# Editing a nanobody against the sorting nexin-4 PX domain

The target is the PX domain of sorting nexin-4 from Schizosaccharomyces pombe.

Target sequence: FLQCLVTEPRKELQGSRDTHVSYLIITKTNLSIFTRAECKVRRRFSDFVKLQEILSRMNEDCVVPPLPAKHKLEYIKGGRFSDNFINRRAKLLNRYITRCALHPVLHQSPHFIAFLENPNWNN

Starting nanobody, numbered sequentially rather than by an antibody scheme: QVQLVESGGALVQPGGSLRLSCAASGFTFSKSWMRWYRQAPGKEREWVATIYENGSYIAYEDSVKGRFTISRDDARNTVYLQMNSLKPEDTAVYYCAKLNYDPSTRRLSLSWGQGTQVTVSS

In silico complex, binder last:
Amino acid sequence: FLQCLVTEPRKELQGSRDTHVSYLIITKTNLSIFTRAECKVRRRFSDFVKLQEILSRMNEDCVVPPLPAKHKLEYIKGGRFSDNFINRRAKLLNRYITRCALHPVLHQSPHFIAFLENPNWNN
Amino acid sequence: QVQLVESGGALVQPGGSLRLSCAASGFTFSKSWMRWYRQAPGKEREWVATIYENGSYIAYEDSVKGRFTISRDDARNTVYLQMNSLKPEDTAVYYCAKLNYDPSTRRLSLSWGQGTQVTVSS
Repeated sequence: FLQCLVTEPRKELQGSRDTHVSYLIITKTNLSIFTRAECKVRRRFSDFVKLQEILSRMNEDCVVPPLPAKHKLEYIKGGRFSDNFINRRAKLLNRYITRCALHPVLHQSPHFIAFLENPNWNN
Repeated sequence: QVQLVESGGALVQPGGSLRLSCAASGFTFSKSWMRWYRQAPGKEREWVATIYENGSYIAYEDSVKGRFTISRDDARNTVYLQMNSLKPEDTAVYYCAKLNYDPSTRRLSLSWGQGTQVTVSS
């Protein structure tokens, strides 16, 4: 089995130019292709966008789950984020990751596995 | 075809050190994800250490943290396991493994070497 949860949004670097929200991704699995039975990483929305681009490019014959729409940065300006927006996005990202984990092809992508377990995932 | 050949297993005293090597061929080694596993007599094979390409991810099983070090030499197509402060419970056959991705089936699998015996006893 492979179970993923996107949870615990956290505002990062408030008051700086790199203010953003990160999300905790918890993965539980018994698949030997993963290093550990449980792993935790934090990702920001732009990491999910990069993952989506990679999965789509490498799997052109698959219906890759869509991401929630990008929003303009006006919610980020001033160093404050709406809790409603943050919580809604967390739910939509959780749905996105869950659909990838259940996908018969995508759940075995090396890029998807690295996204879930490598804390130094480069974009 | 993937080939993995482990070497360096020996009989060693408790507190001793060994360096295991895994010579690899049949794939682009610099892009590979490599792991070490071990199997003690009467037990299931267990994960020991992982290294991704360029050392981008390195992880250890809790009982070997601080004692074992995984490394790779991409010029020699070789992955290493440096084992320090060896204990009798480290006695096992040690296996090198490669994570395979088949782009035609898009499935992952593990390829295994034949293993090398490490025995820690006085």

Every structure and binding effect here is a computed prediction, not a measurement.

## The CDR3 and CDR2 contacts

The first trial changes arginine 106 to lysine in the binder's CDR3. The arginine forms a salt bridge with target Asp61, hydrogen-bonds to Asn59 and rests against Val105. The model reports impaired binding, so the starting design stays. The variant has no reliable placement on the target, leaving no new contacts to inspect. Lysine keeps the charge, so its shorter reach may be the problem in this particular background.

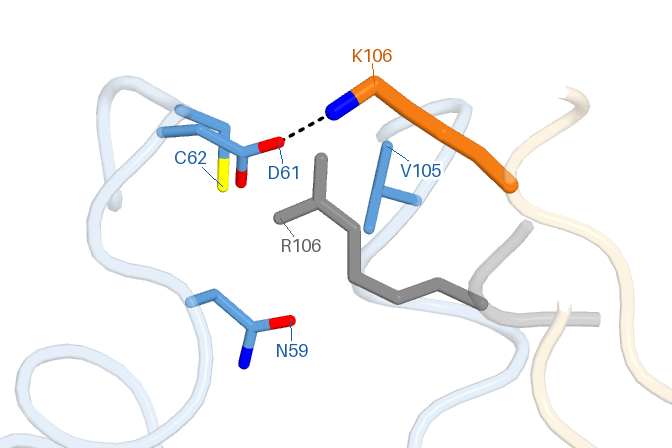
Arginine 106 to lysine, with the old side chain gray, the new one orange, and target Asn59, Asp61, Cys62 and Val105 blue. Here and below, any dashes link polar atoms that lie close in one sampled model; the description keeps to bonds found in a majority of the models.

Next is tyrosine 57 to glycine in CDR2, where the ring lies against target Glu117, Asn118 and Pro119. Once this edit is made, the binder is expected to grip far more tightly, and it becomes the best design so far. Gly57 only grazes target Asn118 and Asn120, but other contacts shift. Binder Ala59 now meets target Pro119, and binder Arg35 gains contact with Thr35 and a salt bridge to Glu117. Binder Thr50 loses its packing against Thr35, and the hydrogen bonds from Arg35 to target Ser32 and from Tyr52 to target Glu117 go. Removing the ring probably lets the nanobody settle into a better fit.

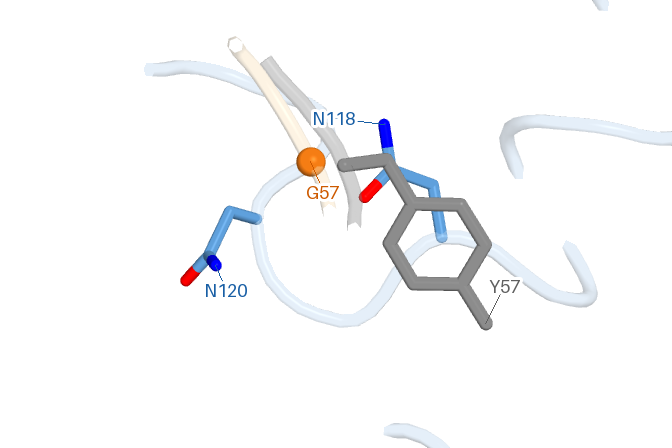
Tyrosine 57 to glycine beside target Asn118 and Asn120, with the old binder overlaid on the new pose.

Also in CDR2, asparagine 54 to glycine replaces a residue with no lasting target contact. The thing to know about this edit is that it leaves the predicted interaction about the same, and it is not kept. Glycine makes no lasting contact either, which likely explains the result.

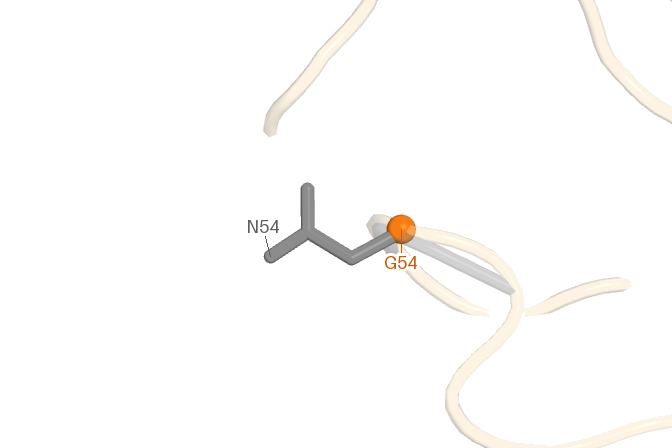
Asparagine 54 to glycine, with no target residue close enough to draw.

## Around target Ile33 and Gln108, and the edge of CDR2

The following trial changes arginine 35 to leucine in CDR1. This arginine hydrogen-bonds to the backbone of target Ile33, leans on Thr35 and pairs with Glu117. The computed call is far worse, and arginine stays. The nanobody moves to a different pose, with Leu35 against target Ile76. Leucine's side chain can supply neither the hydrogen bond nor the charge, which may be why the original arrangement is lost.

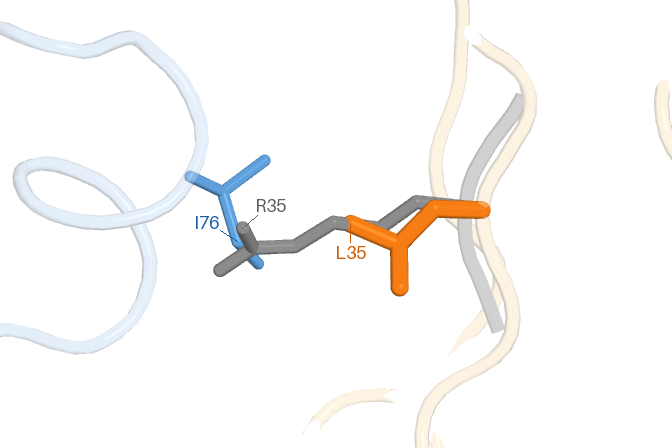
Arginine 35 to leucine near target Ile76, with the old binder overlaid on the new pose.

In CDR3, arginine 107 to histidine alters a residue that just brushes target Gln108. With histidine introduced, predicted affinity holds roughly steady, and the edit is left behind. His107 has no persistent contact, suggesting that this side chain contributes little.

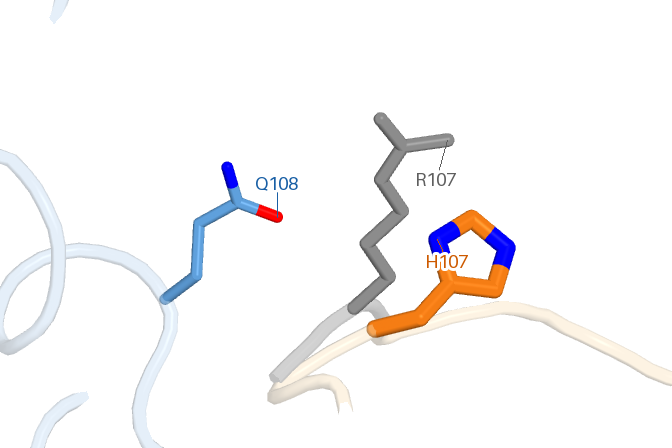
Arginine 107 to histidine beside target Gln108.

Next door, leucine 108 to alanine shortens a side chain that touches target Ile33, Gln108, Pro110 and Ile113. The model returns improved binding, making this the best design so far. Ala108 still touches Ile33 and restores a backbone hydrogen bond to target Gln108 that the starting design had. Binder Trp33 also reaches target Ile113, although Arg35 loses its salt bridge to target Glu117 and Leu110 loses its packing against target Ile33. A plausible reading is that the smaller residue lets the CDR3 backbone sit better against the helical surface.

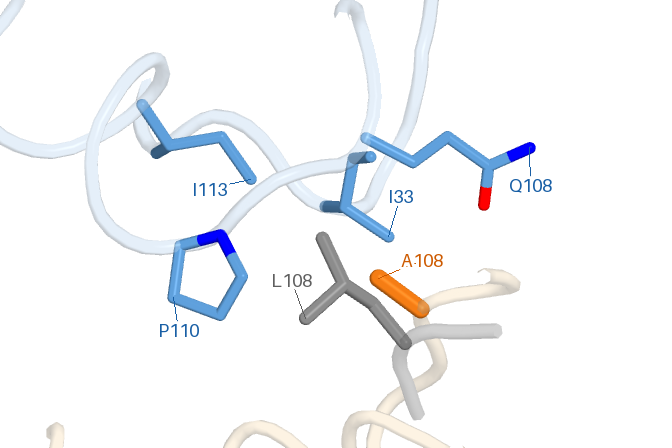
Leucine 108 to alanine among target Ile33, Gln108, Pro110 and Ile113.

Back in CDR2, isoleucine 58 to threonine changes a residue that skims target Asn118, Pro119 and Asn120. Once it is made, the modelled grip is about as tight as that of the best design so far, which stays unchanged. Thr58 still only skims Pro119 and Asn120, so the added polarity probably has little to act on.

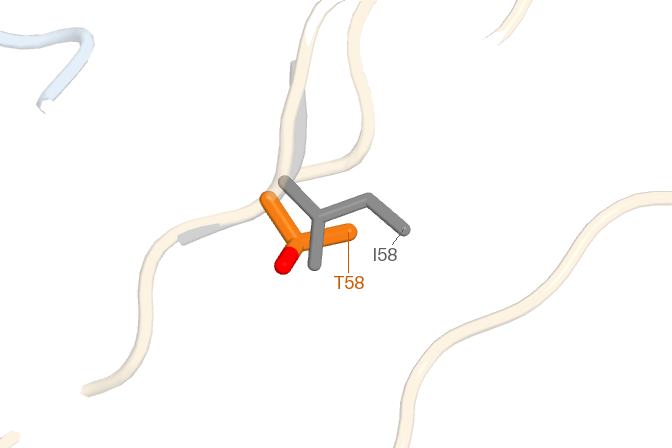
Isoleucine 58 to threonine, with no target residue near enough to show.

## CDR1 and the target loop at Ile33 and Thr35

Arginine 35 to asparagine puts a shorter, neutral polar residue in CDR1. At this stage the arginine hydrogen-bonds to the target's Ile33 backbone and rests on Thr35. The thing to know is that the edit greatly weakens the predicted interaction, so it is dropped. No dependable pose emerges. Asparagine can donate hydrogen bonds, but it probably cannot reach that backbone.

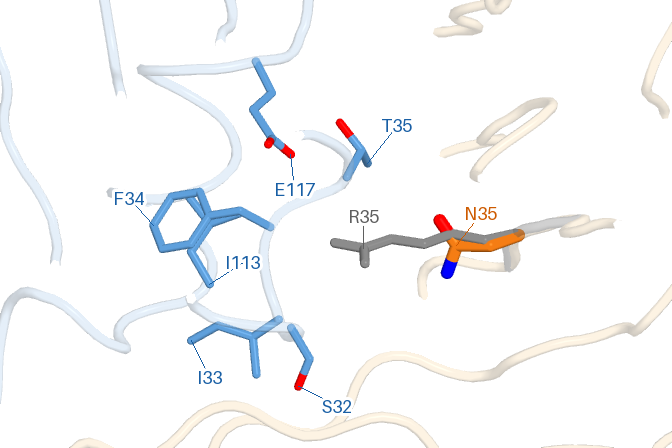
Arginine 35 to asparagine, overlaid on the earlier pose near target Ile33, Thr35 and Glu117.

Arginine 35 to methionine places a long, flexible, nonpolar side chain where the arginine meets target Ile33 and Thr35. The predicted call is far worse, and the edit is discarded. Met35 holds no stable contact, and a new contact between binder Leu99 and target Pro110 does not compensate. Length without a hydrogen-bond donor appears insufficient.

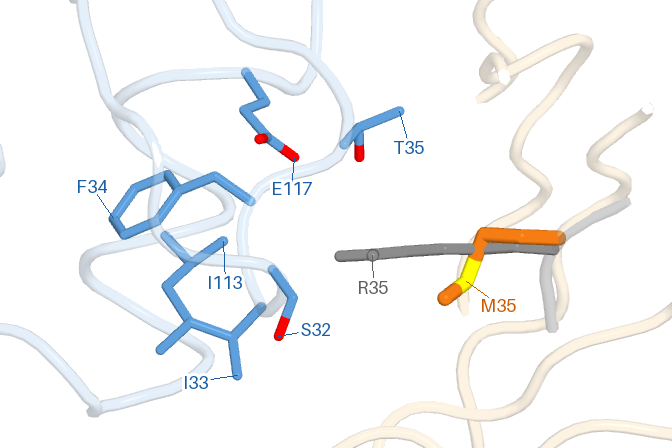
Arginine 35 to methionine beside target Ser32 through Thr35, Ile113 and Glu117.

Arginine 35 to proline swaps the same partner of target Ile33 and Thr35 for a small, rigid ring. With proline introduced, computed affinity falls sharply, and arginine is retained. The model cannot place this variant with confidence. Proline offers no donor, and it may also distort the nanobody's own strand.

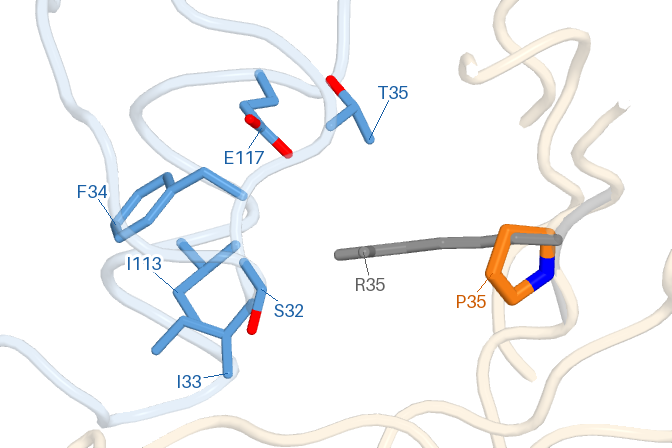
Arginine 35 to proline, overlaid on the earlier pose near target Ile33, Phe34 and Thr35.

## CDR1 and CDR3 across the target's helices and loops

The next trial combines tryptophan 33 to isoleucine and arginine 35 to phenylalanine in CDR1 with tyrosine 101 to valine and arginine 106 to asparagine in CDR3. Binder Trp33 covers target Pro110, Ile113 and Ala114, while Arg35 holds target Ile33 and Thr35. Tyr101 touches target Pro110, and Arg106 engages target Asp61 and Val105.

The model output is severely impaired binding, and none of the edits is kept. The pose changes: binder Val101 lies against target Phe1 and Lys28, while the binder's new Ile33 finds no regular partner. Binder Phe35 and Asn106 make only glancing contacts, mostly near the start of the target chain. Losing Arg35 could be enough to explain this, but the effects cannot be separated.

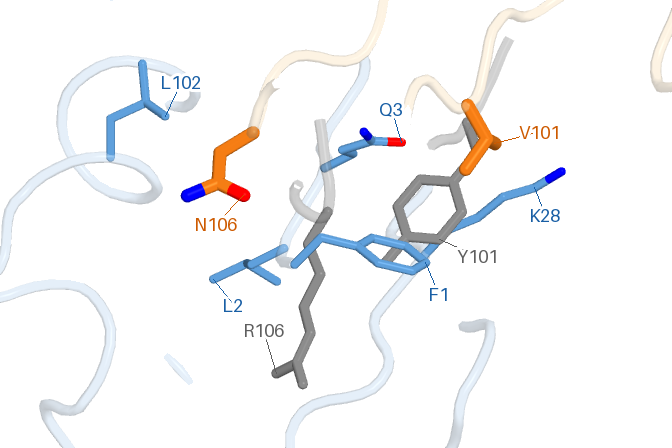
Arginine 106 to asparagine and tyrosine 101 to valine near target Phe1, Leu2, Gln3, Lys28 and Leu102, with the old binder overlaid on the new pose.

Arginine 106 to lysine now returns, in a binder carrying Gly57 and Ala108. Here the arginine pairs with target Asp61 and touches Val105. Once lysine is in place, the binder is expected to hold about as tightly as the best design so far, and the edit is not adopted. Lys106 keeps both contacts and adds hydrogen bonds to target Asn59 and the Met58 backbone. The contrast with the first trial suggests that an edit's effect depends on the surrounding design, and that extra hydrogen bonds need not bring a gain.

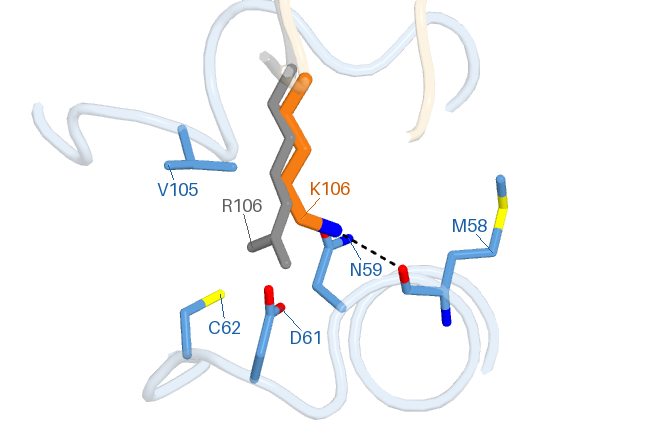
Arginine 106 to lysine among target Met58, Asn59, Asp61, Cys62 and Val105.

Arginine 35 to leucine is also repeated in this background, where the arginine contacts target Ile33 and Thr35 without the Glu117 salt bridge. The point to take away is that it greatly weakens the modelled interaction, so it is rejected again. No trustworthy pose is found. Arginine's value therefore seems to lie in its hold on the target loop more than in the salt bridge.

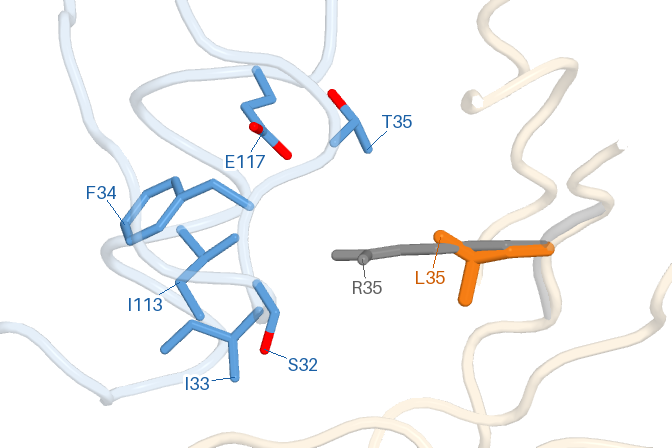
Arginine 35 to leucine, overlaid on the earlier pose near target Ile33, Thr35 and Glu117.

## The nonpolar patch and the Asn118 loop

Another trial joins threonine 50 to aspartate in CDR2 with three CDR3 edits: leucine 99 to aspartate, tyrosine 101 to leucine and leucine 110 to phenylalanine. Leu99 sits against target Ile33 and Tyr101 against target Pro110, while Thr50 and Leu110 lightly touch target Thr35 and Ser32, respectively. The computed call is far worse, and the set is dropped. There is no convincing pose to examine. Burying aspartates near nonpolar surface could be costly, though no single edit can be blamed.

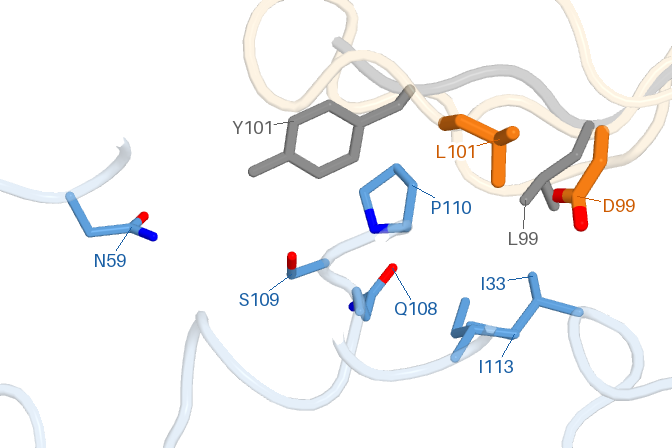
Tyrosine 101 to leucine and leucine 99 to aspartate, overlaid on the earlier pose near target Ile33, Pro110 and Ile113.

Glycine 57 to histidine puts a ring at the CDR2 position that grazes target Asn118 and Asn120. With histidine introduced, predicted affinity falls, so glycine stays. His57 makes a backbone hydrogen bond to target Asn118 and packs against Asn118 and Trp121, and binder Arg106 gains contact with target Asn59. However, binder Trp33, Tyr52 and Ala59 lose their packing against target Ile113, Asn118 and Pro119, respectively. As with tyrosine, a bulky residue here seems to gain local contacts at the expense of the wider fit.

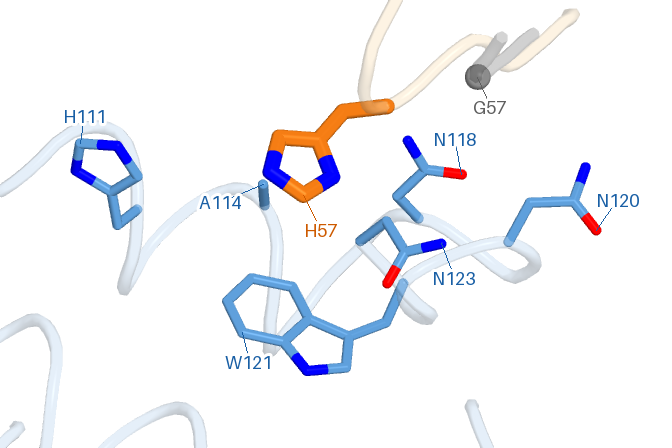
Glycine 57 to histidine near target Asn118, Asn120 and Trp121.

Within CDR3, a trial combines leucine 99 to phenylalanine, proline 103 to arginine, serine 104 to arginine and arginine 106 to leucine. Leu99 touches target Ile33, Arg106 engages target Asp61 and Val105, and the other two have no sustained contact. The model gives improved binding, and all four edits are carried forward.

Phe99 lies against target Pro110 and Ile113, while Leu106 keeps the Val105 contact without the salt bridge. Arg103 only brushes target Met58, Arg104 has no regular partner, and binder Tyr52 loses contact with target Ala114. Better nonpolar packing is a reasonable guess, but no variant isolates any of these edits.

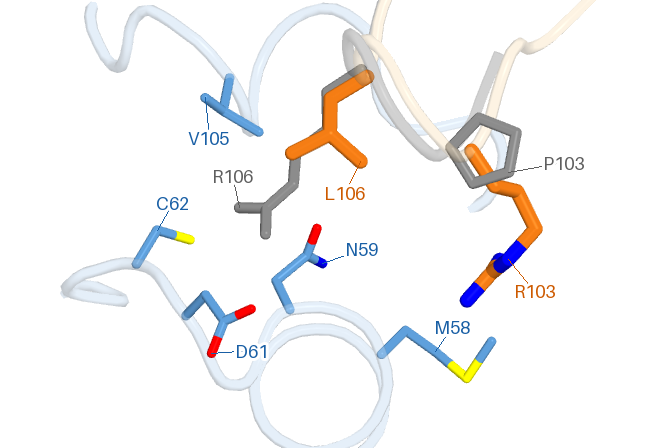
Arginine 106 to leucine and proline 103 to arginine near target Met58, Asn59, Asp61 and Val105.

## The whole interface

That variant is the best overall and is predicted to bind far better than the start, with a confidently modelled interface. It carries Gly57, Phe99, Arg103, Arg104, Leu106 and Ala108.

Final sequence: QVQLVESGGALVQPGGSLRLSCAASGFTFSKSWMRWYRQAPGKEREWVATIYENGSGIAYEDSVKGRFTISRDDARNTVYLQMNSLKPEDTAVYYCAKFNYDRRTLRASLSWGQGTQVTVSS

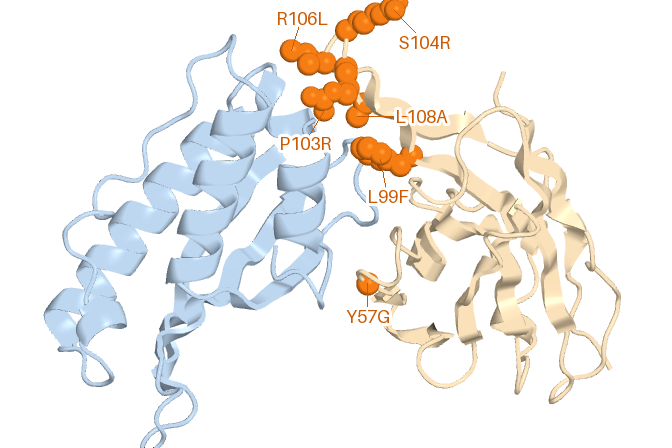
The final complex, with the target pale blue, the binder pale orange and side chains that differ from the start as orange spheres.

The predictions most clearly favor arginine at binder position 35, reaching the backbone of target Ile33 and resting on Thr35. Every replacement tried there is far worse in the model.

Around it, the favored design presents aromatic and nonpolar side chains. Binder Trp33, Phe99 and Tyr101 gather around target Pro110, with the first two also covering Ile113. Framework Trp47 lies against target Thr35 and Arg36, and Leu106 meets target Val105, where a salt bridge to nearby Asp61 appears dispensable. These roles rest on modelled contacts and combined edits, so they are less certain.

The predictions also favor small residues at two binder positions. Alanine at 108 accompanies a backbone hydrogen bond to target Gln108. Glycine at 57 seems to leave room for binder Tyr52 and the Ser56 backbone to engage target Asn118, and for Ala59 to meet target Pro119. The edits tried at 54, 58 and 107 make little predicted difference. The predictions argue against replacing Arg35, putting a ring at 57 and, more tentatively, bringing acidic residues up to the target's Ile33 loop.